Scientist: An isoleucine in a target loop, flanked by an alanine and an aspartate, lies in the middle of this site. The target is a bacterial TfoX C-terminal domain-containing protein, and the binder is a 119-residue nanobody.

The target sequence is: MTQRLRDLKGFGPKSEVIFAQVGIHSVAEFMAIDPFDLYKILKQQVKGTGLNSIYAIIGAREGLHWLEVSRTRKTEILLRLDDMGIAPK

The starting design is: QGQLVESGGGLVQPGGSLRLSCADAGSTSNVLLKAWYRQAPGKERELVARIDSDGGTAYADFVKGRFTISRDNAKSTLYLQMNSLKPEDTAMYYCARGELPEGLLRFYWGQGTRVTVSA

Predicted starting complex, target first:
């Protein structure tokens, strides 16, 4: 069976709606994009995109709950977002 | 989206090498990435390697060290050098291009080239 975006860890039907707004319609497409590039695109195109989105993107790719990603990688992620000029205020 | 054409697939023994090519006549300034995917019978399509517009590369864990993605932008051609091939690498291999015109991602796929690794 073909895996749907909603089948990824931490994703559901609303995730599919969000990613469709930026042109992602499949797991294959989702997996092609660097997580930080995807987060940047979402910040630019989807109102209400918050920091939890990058945790969720990484979690979905690795099969981890987004809270685990936040707990273990928040500092690393924030430093990288800062280097990209898109860290939260 | 029929402008991506893969070639170079075939039958090879374990330990052998193949070089896949992807001709992409439709080149634009909106290209975000180019990538190779593969799909074995009964399996999901999976990313093998990606090359970003700035030349950065990423590889799936299972192929790191054995495969090398590269490109020739002047010829609009993407390559995948596959060394030390294993039976597990048997799959249809697809070339893909991701574009970001005006902030909307668009993906284009080739029809695939078959790689069979068998004694």
């Amino acid at each position: 069976m073909t895996q749907r975006l909603r089948d990824l860890k931490g994703f559901g039907p609303k995730s599919e709606v969000i990613f469709a707004q930026v042109g992602i319609h499949s797991v294959a497409e989702f997996m092609a994009i660097d997580p930080f590039d995807l987060y940047k695109i979402l910040k630019q195109q989807v109102k209400g995109t918050g920091l939890n989105s990058i945790y969720a993107i990484i979690g979905a790719r690795e099969g981890l709950h987004w809270l685990e990603v936040s707990r273990t990688r928040k500092t690393e992620i924030l430093l990288r977002l800062d280097d990209m000029g898109i860290a939260p205020k | 989206q029929g402008q991506l054409v893969e070639s170079g697939g075939g039958l090879v023994q374990p330990g052998g090498s193949l070089r896949l090519s992807c001709a992409d006549a439709g080149s634009t300034s909106n290209v975000l990435l180019k990538a190779w995917y593969r799909q074995a019978p009964g399996k999901e399509r999976e990313l093998v390697a990606r090359i970003d517009s700035d030349g950065g590369t990423a590889y799936a864990d299972f192929v790191k060290g054995r495969f090398t993605i590269s490109r020739d932008n002047a010829k609009s051609t993407l390559y995948l050098q596959m060394n030390s091939l294993k039976p597990e690498d048997t799959a249809m291999y697809y070339c893909a291009r991701g574009e970001l015109p005006e902030g909307l991602l668009r993906f284009y796929w080739g029809q695939g080239t078959r790689v069979t690794v068998s004694a």

How do they fit together?

Colleague: Every structure and outcome here is a computed prediction, with nothing measured in an assay. Numbering runs sequentially along each chain and follows no antibody scheme. Your isoleucine is the target's Ile33, and the binder meets it with Leu33 in CDR1 and with Leu105 and Phe107 in CDR3. CDR3 also reaches the target's Val22 and Ile41, CDR2 faces its Asp34 and Asp37, and the framework touches its Thr2, Gln3, Ala28 and Ala32.

Scientist: If we mutate the binder's Leu104 to Ile, is the predicted binding stronger or weaker?

Colleague: Stronger, and this variant becomes the running best. In CDR3, Leu104 rests against the target's Val22. Isoleucine keeps that contact and also reaches the target's Gln45, so branching closer to the backbone seems to suit this spot.

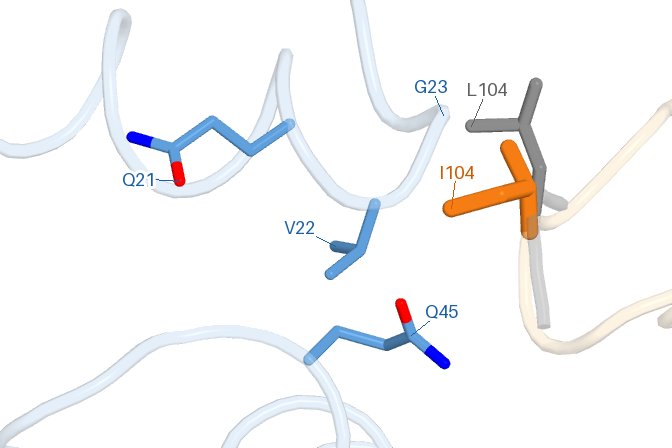
Leu104 to Ile, with the old side chain in gray, the new one in orange, and target residues Gln21, Val22, Gly23 and Gln45 in blue. Only one of the repeated predictions is pictured each time, with dashes for its possible hydrogen bonds; the text follows the consensus of the predictions, so the two can differ.

Scientist: With Ile104 carried forward, which way does predicted binding move with Leu33 to Gln?

Colleague: Sharply downward. The binder's Leu33 covers the target's Ala32 and Ile33, whereas the glutamine variant has no reliable placement on the target. A polar amide is probably a poor partner for those nonpolar side chains, and leucine stays.

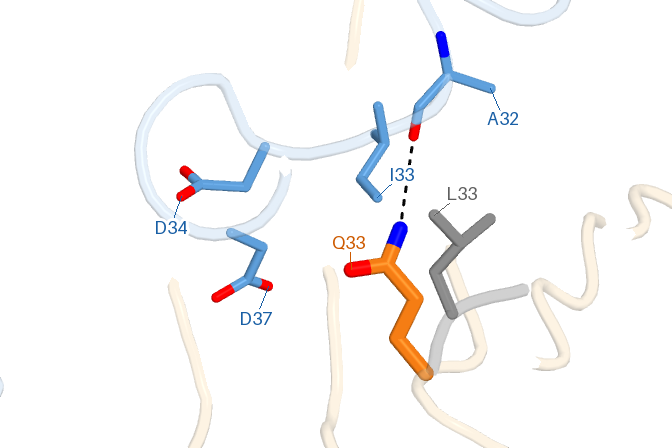
Leu33 to Gln in the binder, beside the target's Ala32, Ile33, Asp34 and Asp37.

Scientist: Where does Leu105 to Trp stand relative to the running best?

Colleague: Far behind in predicted binding. Leu105 makes a backbone-to-backbone hydrogen bond with the target's Val22 and nestles among its Gly23, Ile24, Ile33 and Ile41. With tryptophan, no convincing complex emerges. The large ring is hydrophobic too, but presumably does not fit the space.

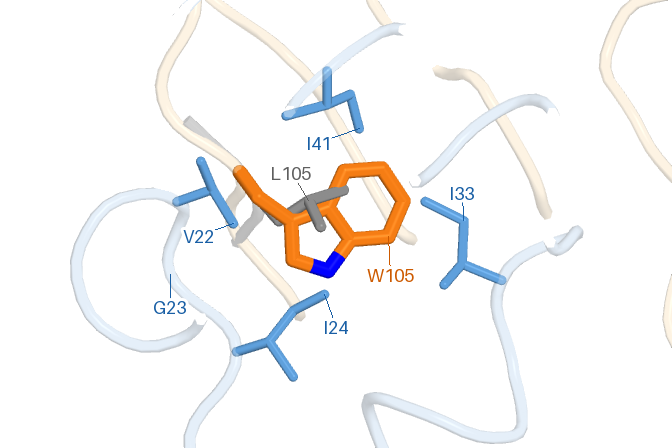
Leu105 to Trp, among the target's Val22, Gly23, Ile24, Ile33 and Ile41.

Scientist: Is Phe107 to Ser expected to keep, gain or lose binding?

Colleague: It is expected to lose a great deal. Phe107 lies against the target's Glu29 and Ile33, and with serine the binder's position becomes uncertain. A small polar side chain likely leaves bare the surface that the ring covers.

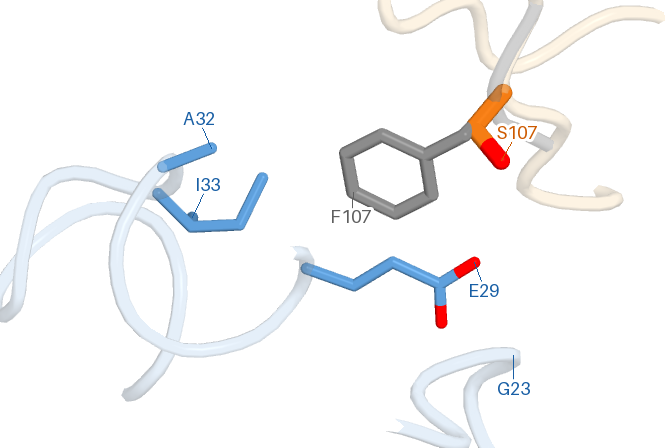
Phe107 to Ser, laid onto the earlier design's pose, with the target's Gly23, Glu29, Ala32 and Ile33.

Scientist: Would you call the Glu102 to Ala variant a stronger or weaker binder?

Colleague: Neither, as the prediction is comparable to before. Glutamate and alanine alike only graze the target's Gln45, which suggests that this CDR3 side chain and its charge contribute little. The running best keeps Glu102.

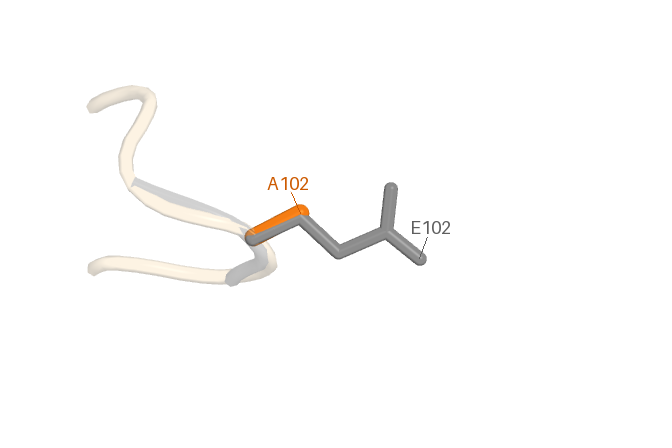
Glu102 to Ala, with no target residue close enough to be drawn.

Scientist: In which direction does Leu105 to Ile take binding?

Colleague: Predicted binding stays flat, so leucine remains. Isoleucine preserves the backbone hydrogen bond to the target's Val22 and the packing against its Ile24, Ile33 and Ile41, giving up the contact with Gly23. A hydrophobic side chain of the same size apparently serves about as well.

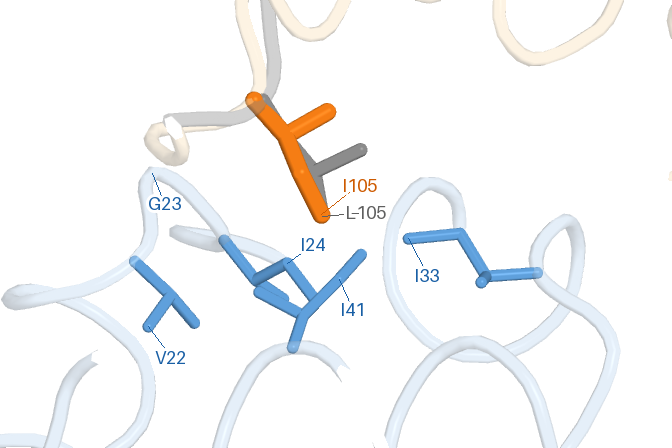
Leu105 to Ile, with the target's Val22, Gly23, Ile24, Ile33 and Ile41.

Scientist: How does Leu105 to Gly compare with the running best?

Colleague: It is predicted to fall far behind, with no dependable bound arrangement. Glycine could in principle still make the backbone hydrogen bond, but it has no side chain to set against the target's isoleucines. I infer that filling this space matters, though added loop flexibility may also hurt.

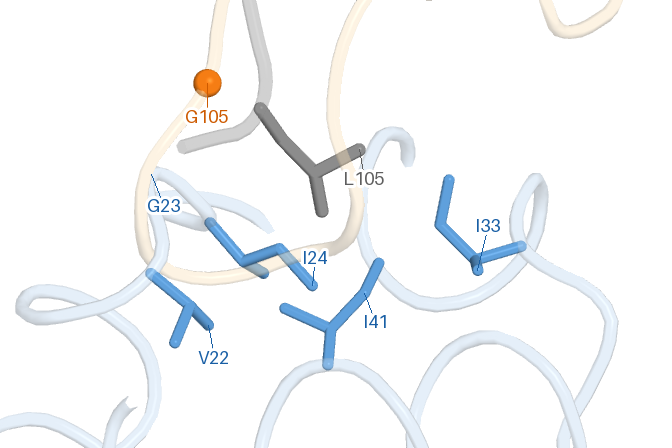
Leu105 to Gly, laid onto the earlier design's pose, with the target's Val22, Gly23, Ile24, Ile33 and Ile41.

Scientist: Should we expect Gly103 to Ser to keep, gain or lose binding?

Colleague: The prediction is a loss, so glycine stays. In CDR3, Gly103 only brushes the target's Ile41 and Gln45, while serine packs against Gln45 and hydrogen bonds to it. Those added contacts do not explain the result. Perhaps the loop needs a backbone shape that glycine adopts more easily.

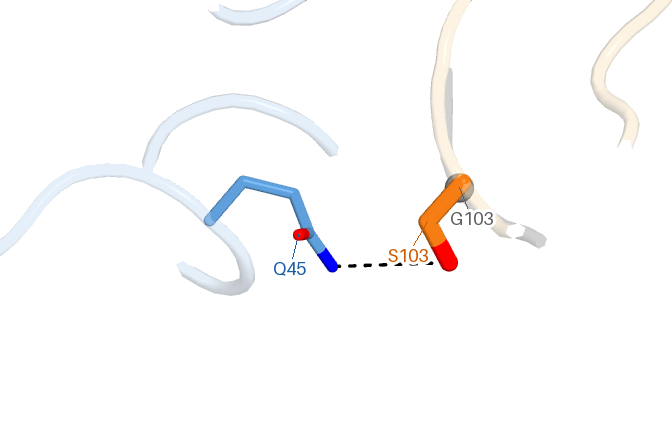
Gly103 to Ser, next to the target's Gln45.

Scientist: If we change Arg50 to Tyr, is the modelled binding stronger or weaker?

Colleague: Much weaker. In CDR2, Arg50 packs against the target's Asp34, forms a salt bridge with it and hydrogen bonds to the backbone of Ala32, although it also sits near the target's like-charged Arg61. The tyrosine variant cannot be placed with confidence. Losing the positive partner for Asp34 plausibly outweighs any relief from repulsion.

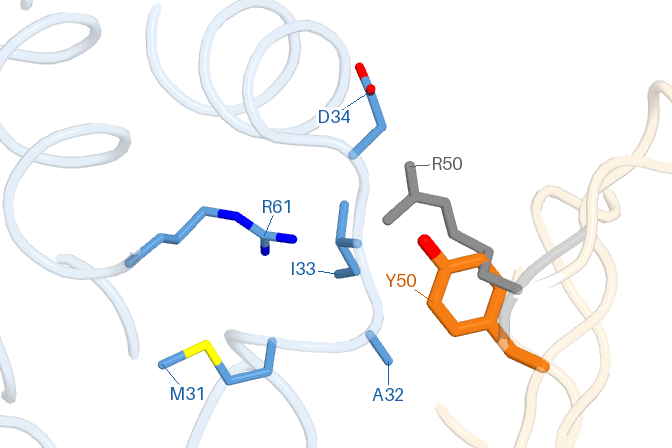
Arg50 to Tyr, with the target's Met31, Ala32, Ile33, Asp34 and Arg61.

Scientist: Which way does binding go with Gly103 to Gln?

Colleague: Downward, in the prediction. Glutamine leans on the target's Gln45, which glycine hardly reaches. Elsewhere, though, the binder's Tyr37 loses its packing against the target's Ala32, and the binder's Phe107 parts from the target's Ile33. As with serine, a side chain here may disturb how the loop sits.

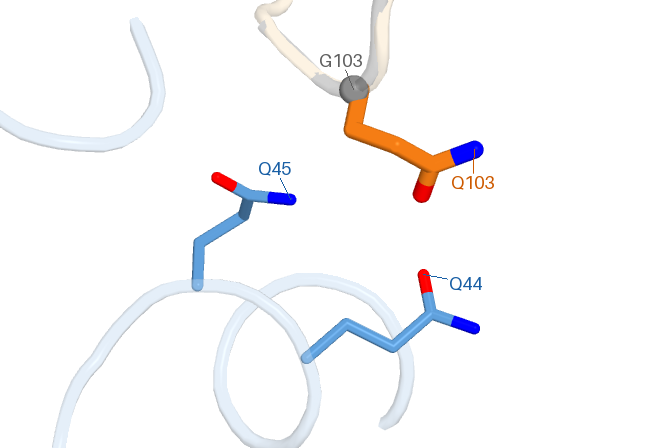
Gly103 to Gln, near the target's Gln44 and Gln45.

Scientist: Where does Phe107 to Trp place against the running best?

Colleague: Level with it in predicted binding, so phenylalanine is retained. Tryptophan still covers the target's Glu29, exchanges Ile33 for Ala32 and adds a hydrogen bond to the backbone of Gly23. Meanwhile, the binder's Leu105 loses its packing against the target's Ile41. The gains and losses appear to cancel, leaving either aromatic ring acceptable.

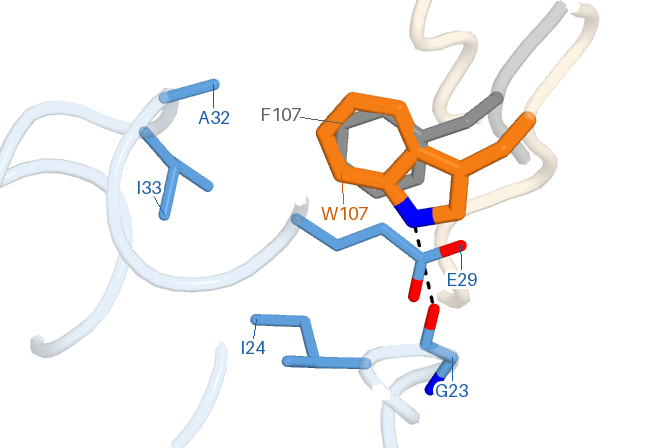
Phe107 to Trp, with the target's Gly23, Ile24, Glu29, Ala32 and Ile33.

Scientist: Is Leu105 to Lys likely to keep, gain or lose binding?

Colleague: A large loss is predicted. Leucine's contacts with the target's Ile24, Ile33 and Ile41 give way to a complex too uncertain to interpret. Lysine has a long hydrocarbon stem, but burying its charged tip among those residues would probably be costly.

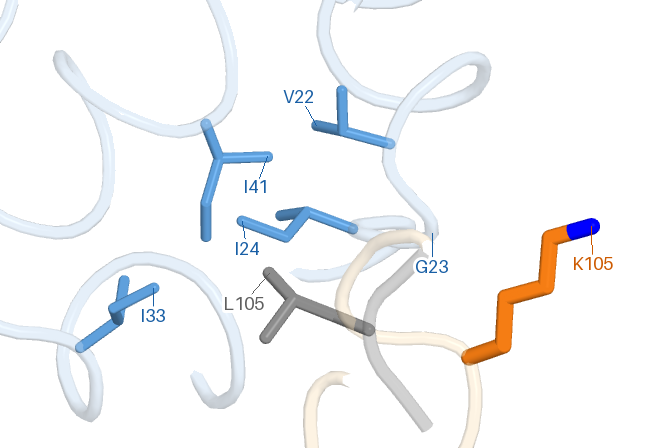
Leu105 to Lys, among the target's Val22, Gly23, Ile24, Ile33 and Ile41.

Scientist: Would Leu105 to Asn make a stronger or weaker binder?

Colleague: A far weaker one, as computed, with no trustworthy docking geometry. Asparagine roughly resembles leucine in shape, but would present a polar amide to the target's isoleucines. That suggests the position needs hydrophobic character as well as a suitable size, and Leu105 stays.

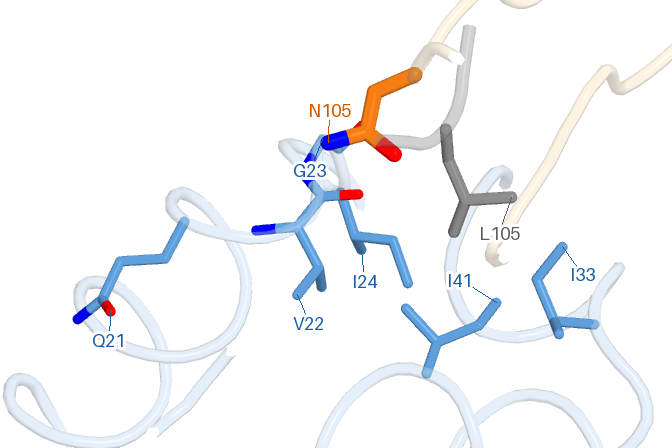
Leu105 to Asn, laid onto the earlier design's pose, with the target's Gln21, Val22, Gly23, Ile24, Ile33 and Ile41.

Scientist: In which direction does predicted binding move with Leu100 to Val?

Colleague: Downward, so leucine is kept. At this CDR3 position both side chains touch the target's Ile41, and the contacts alone do not account for the difference. The shorter valine may simply meet it less snugly.

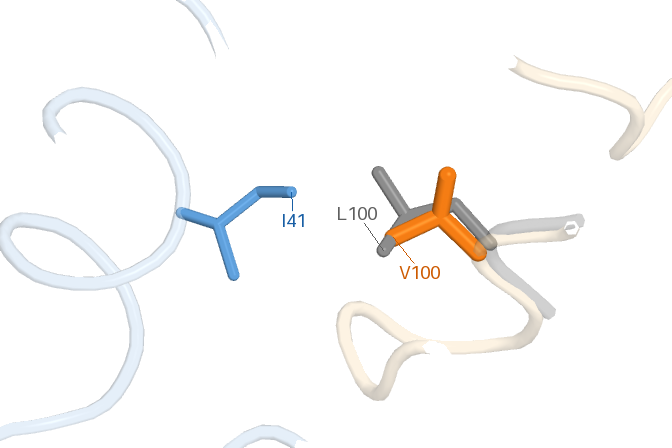
Leu100 to Val, beside the target's Ile41.

Scientist: Where does Asp52 to Lys stand relative to the running best?

Colleague: Far ahead in predicted binding, and it becomes the running best. In CDR2, Asp52 puts a negative charge near the target's Asp37. Lysine instead forms salt bridges with the target's Asp34 and Asp37 and packs against Asp34, though it comes near the target's positive Arg80. The binder's Arg50 stops packing against Asp34 but is also no longer close to the target's Arg61. Turning repulsion into attraction is the likeliest source of the gain.

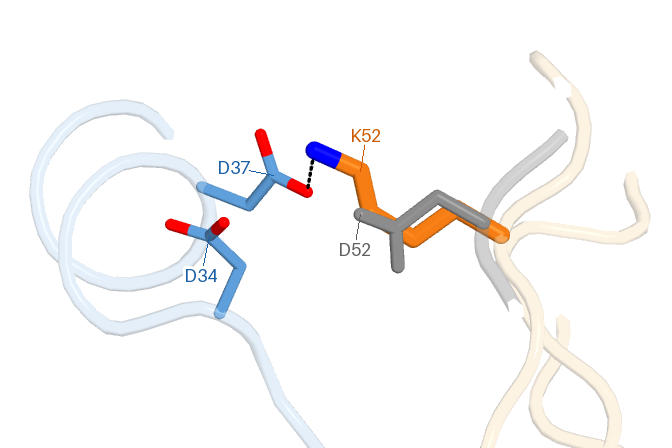
Asp52 to Lys, facing the target's Asp34 and Asp37.

Scientist: With Ile104 and Lys52 in place, is Gly98 to Val expected to keep, gain or lose binding?

Colleague: It is expected to gain, and the mutation is carried forward. Gly98, in CDR3, has no consistent contact with the target. Valine just skims the target's Ile33, while the binder's Phe107 loses its packing there. These contacts do not readily explain the gain, although valine might steady the loop.

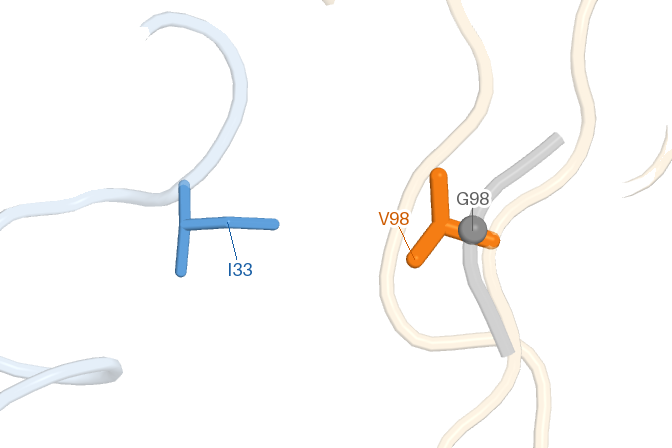
Gly98 to Val, near the target's Ile33.

Scientist: Which design is best overall?

Colleague: The one combining Asp52 to Lys, Gly98 to Val and Leu104 to Ile. It is predicted to bind far better than the start, and its interface is modelled with confidence.

Its sequence is: QGQLVESGGGLVQPGGSLRLSCADAGSTSNVLLKAWYRQAPGKERELVARIKSDGGTAYADFVKGRFTISRDNAKSTLYLQMNSLKPEDTAMYYCARVELPEGILRFYWGQGTRVTVSA

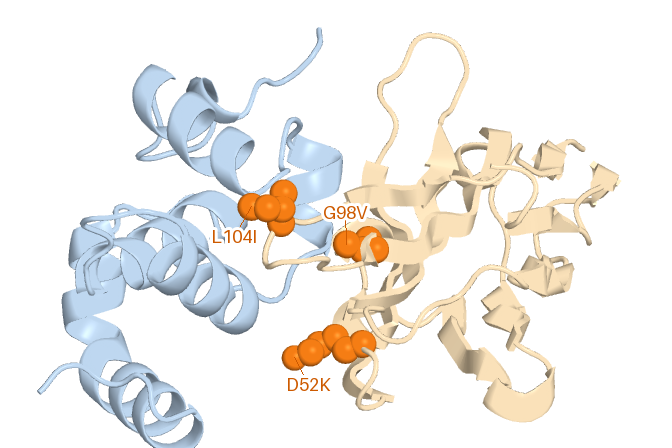
The whole final complex, with the target in pale blue, the binder in pale orange, and the side chains that differ from the start as orange spheres.

Scientist: What does this target want from a binder, then?

Colleague: The predictions favor well-fitted hydrophobic packing with positive charge alongside. Binder position 105 needs a medium-sized aliphatic side chain, leucine or isoleucine, against the target's Ile24, Ile33 and Ile41, with its backbone hydrogen bonded to Val22. Around it, the favored binder residues are leucine at 33 and 100, isoleucine at 104, valine at 98 and an aromatic ring at 107. The target's Asp34 and Asp37 call for positive partners, supplied by the binder's Arg50 and Lys52. The framework's Tyr37, Glu44 and Leu47 also make contact, but no trial tests them.

The predictions argue against a tiny, oversized, polar or charged residue at binder position 105, and against glutamine at 33, tyrosine at 50, aspartate at 52, valine at 100 or serine at 107. Position 102 tolerates alanine, but 103 is best left as glycine, since serine and glutamine both add contact there and still lower predicted binding.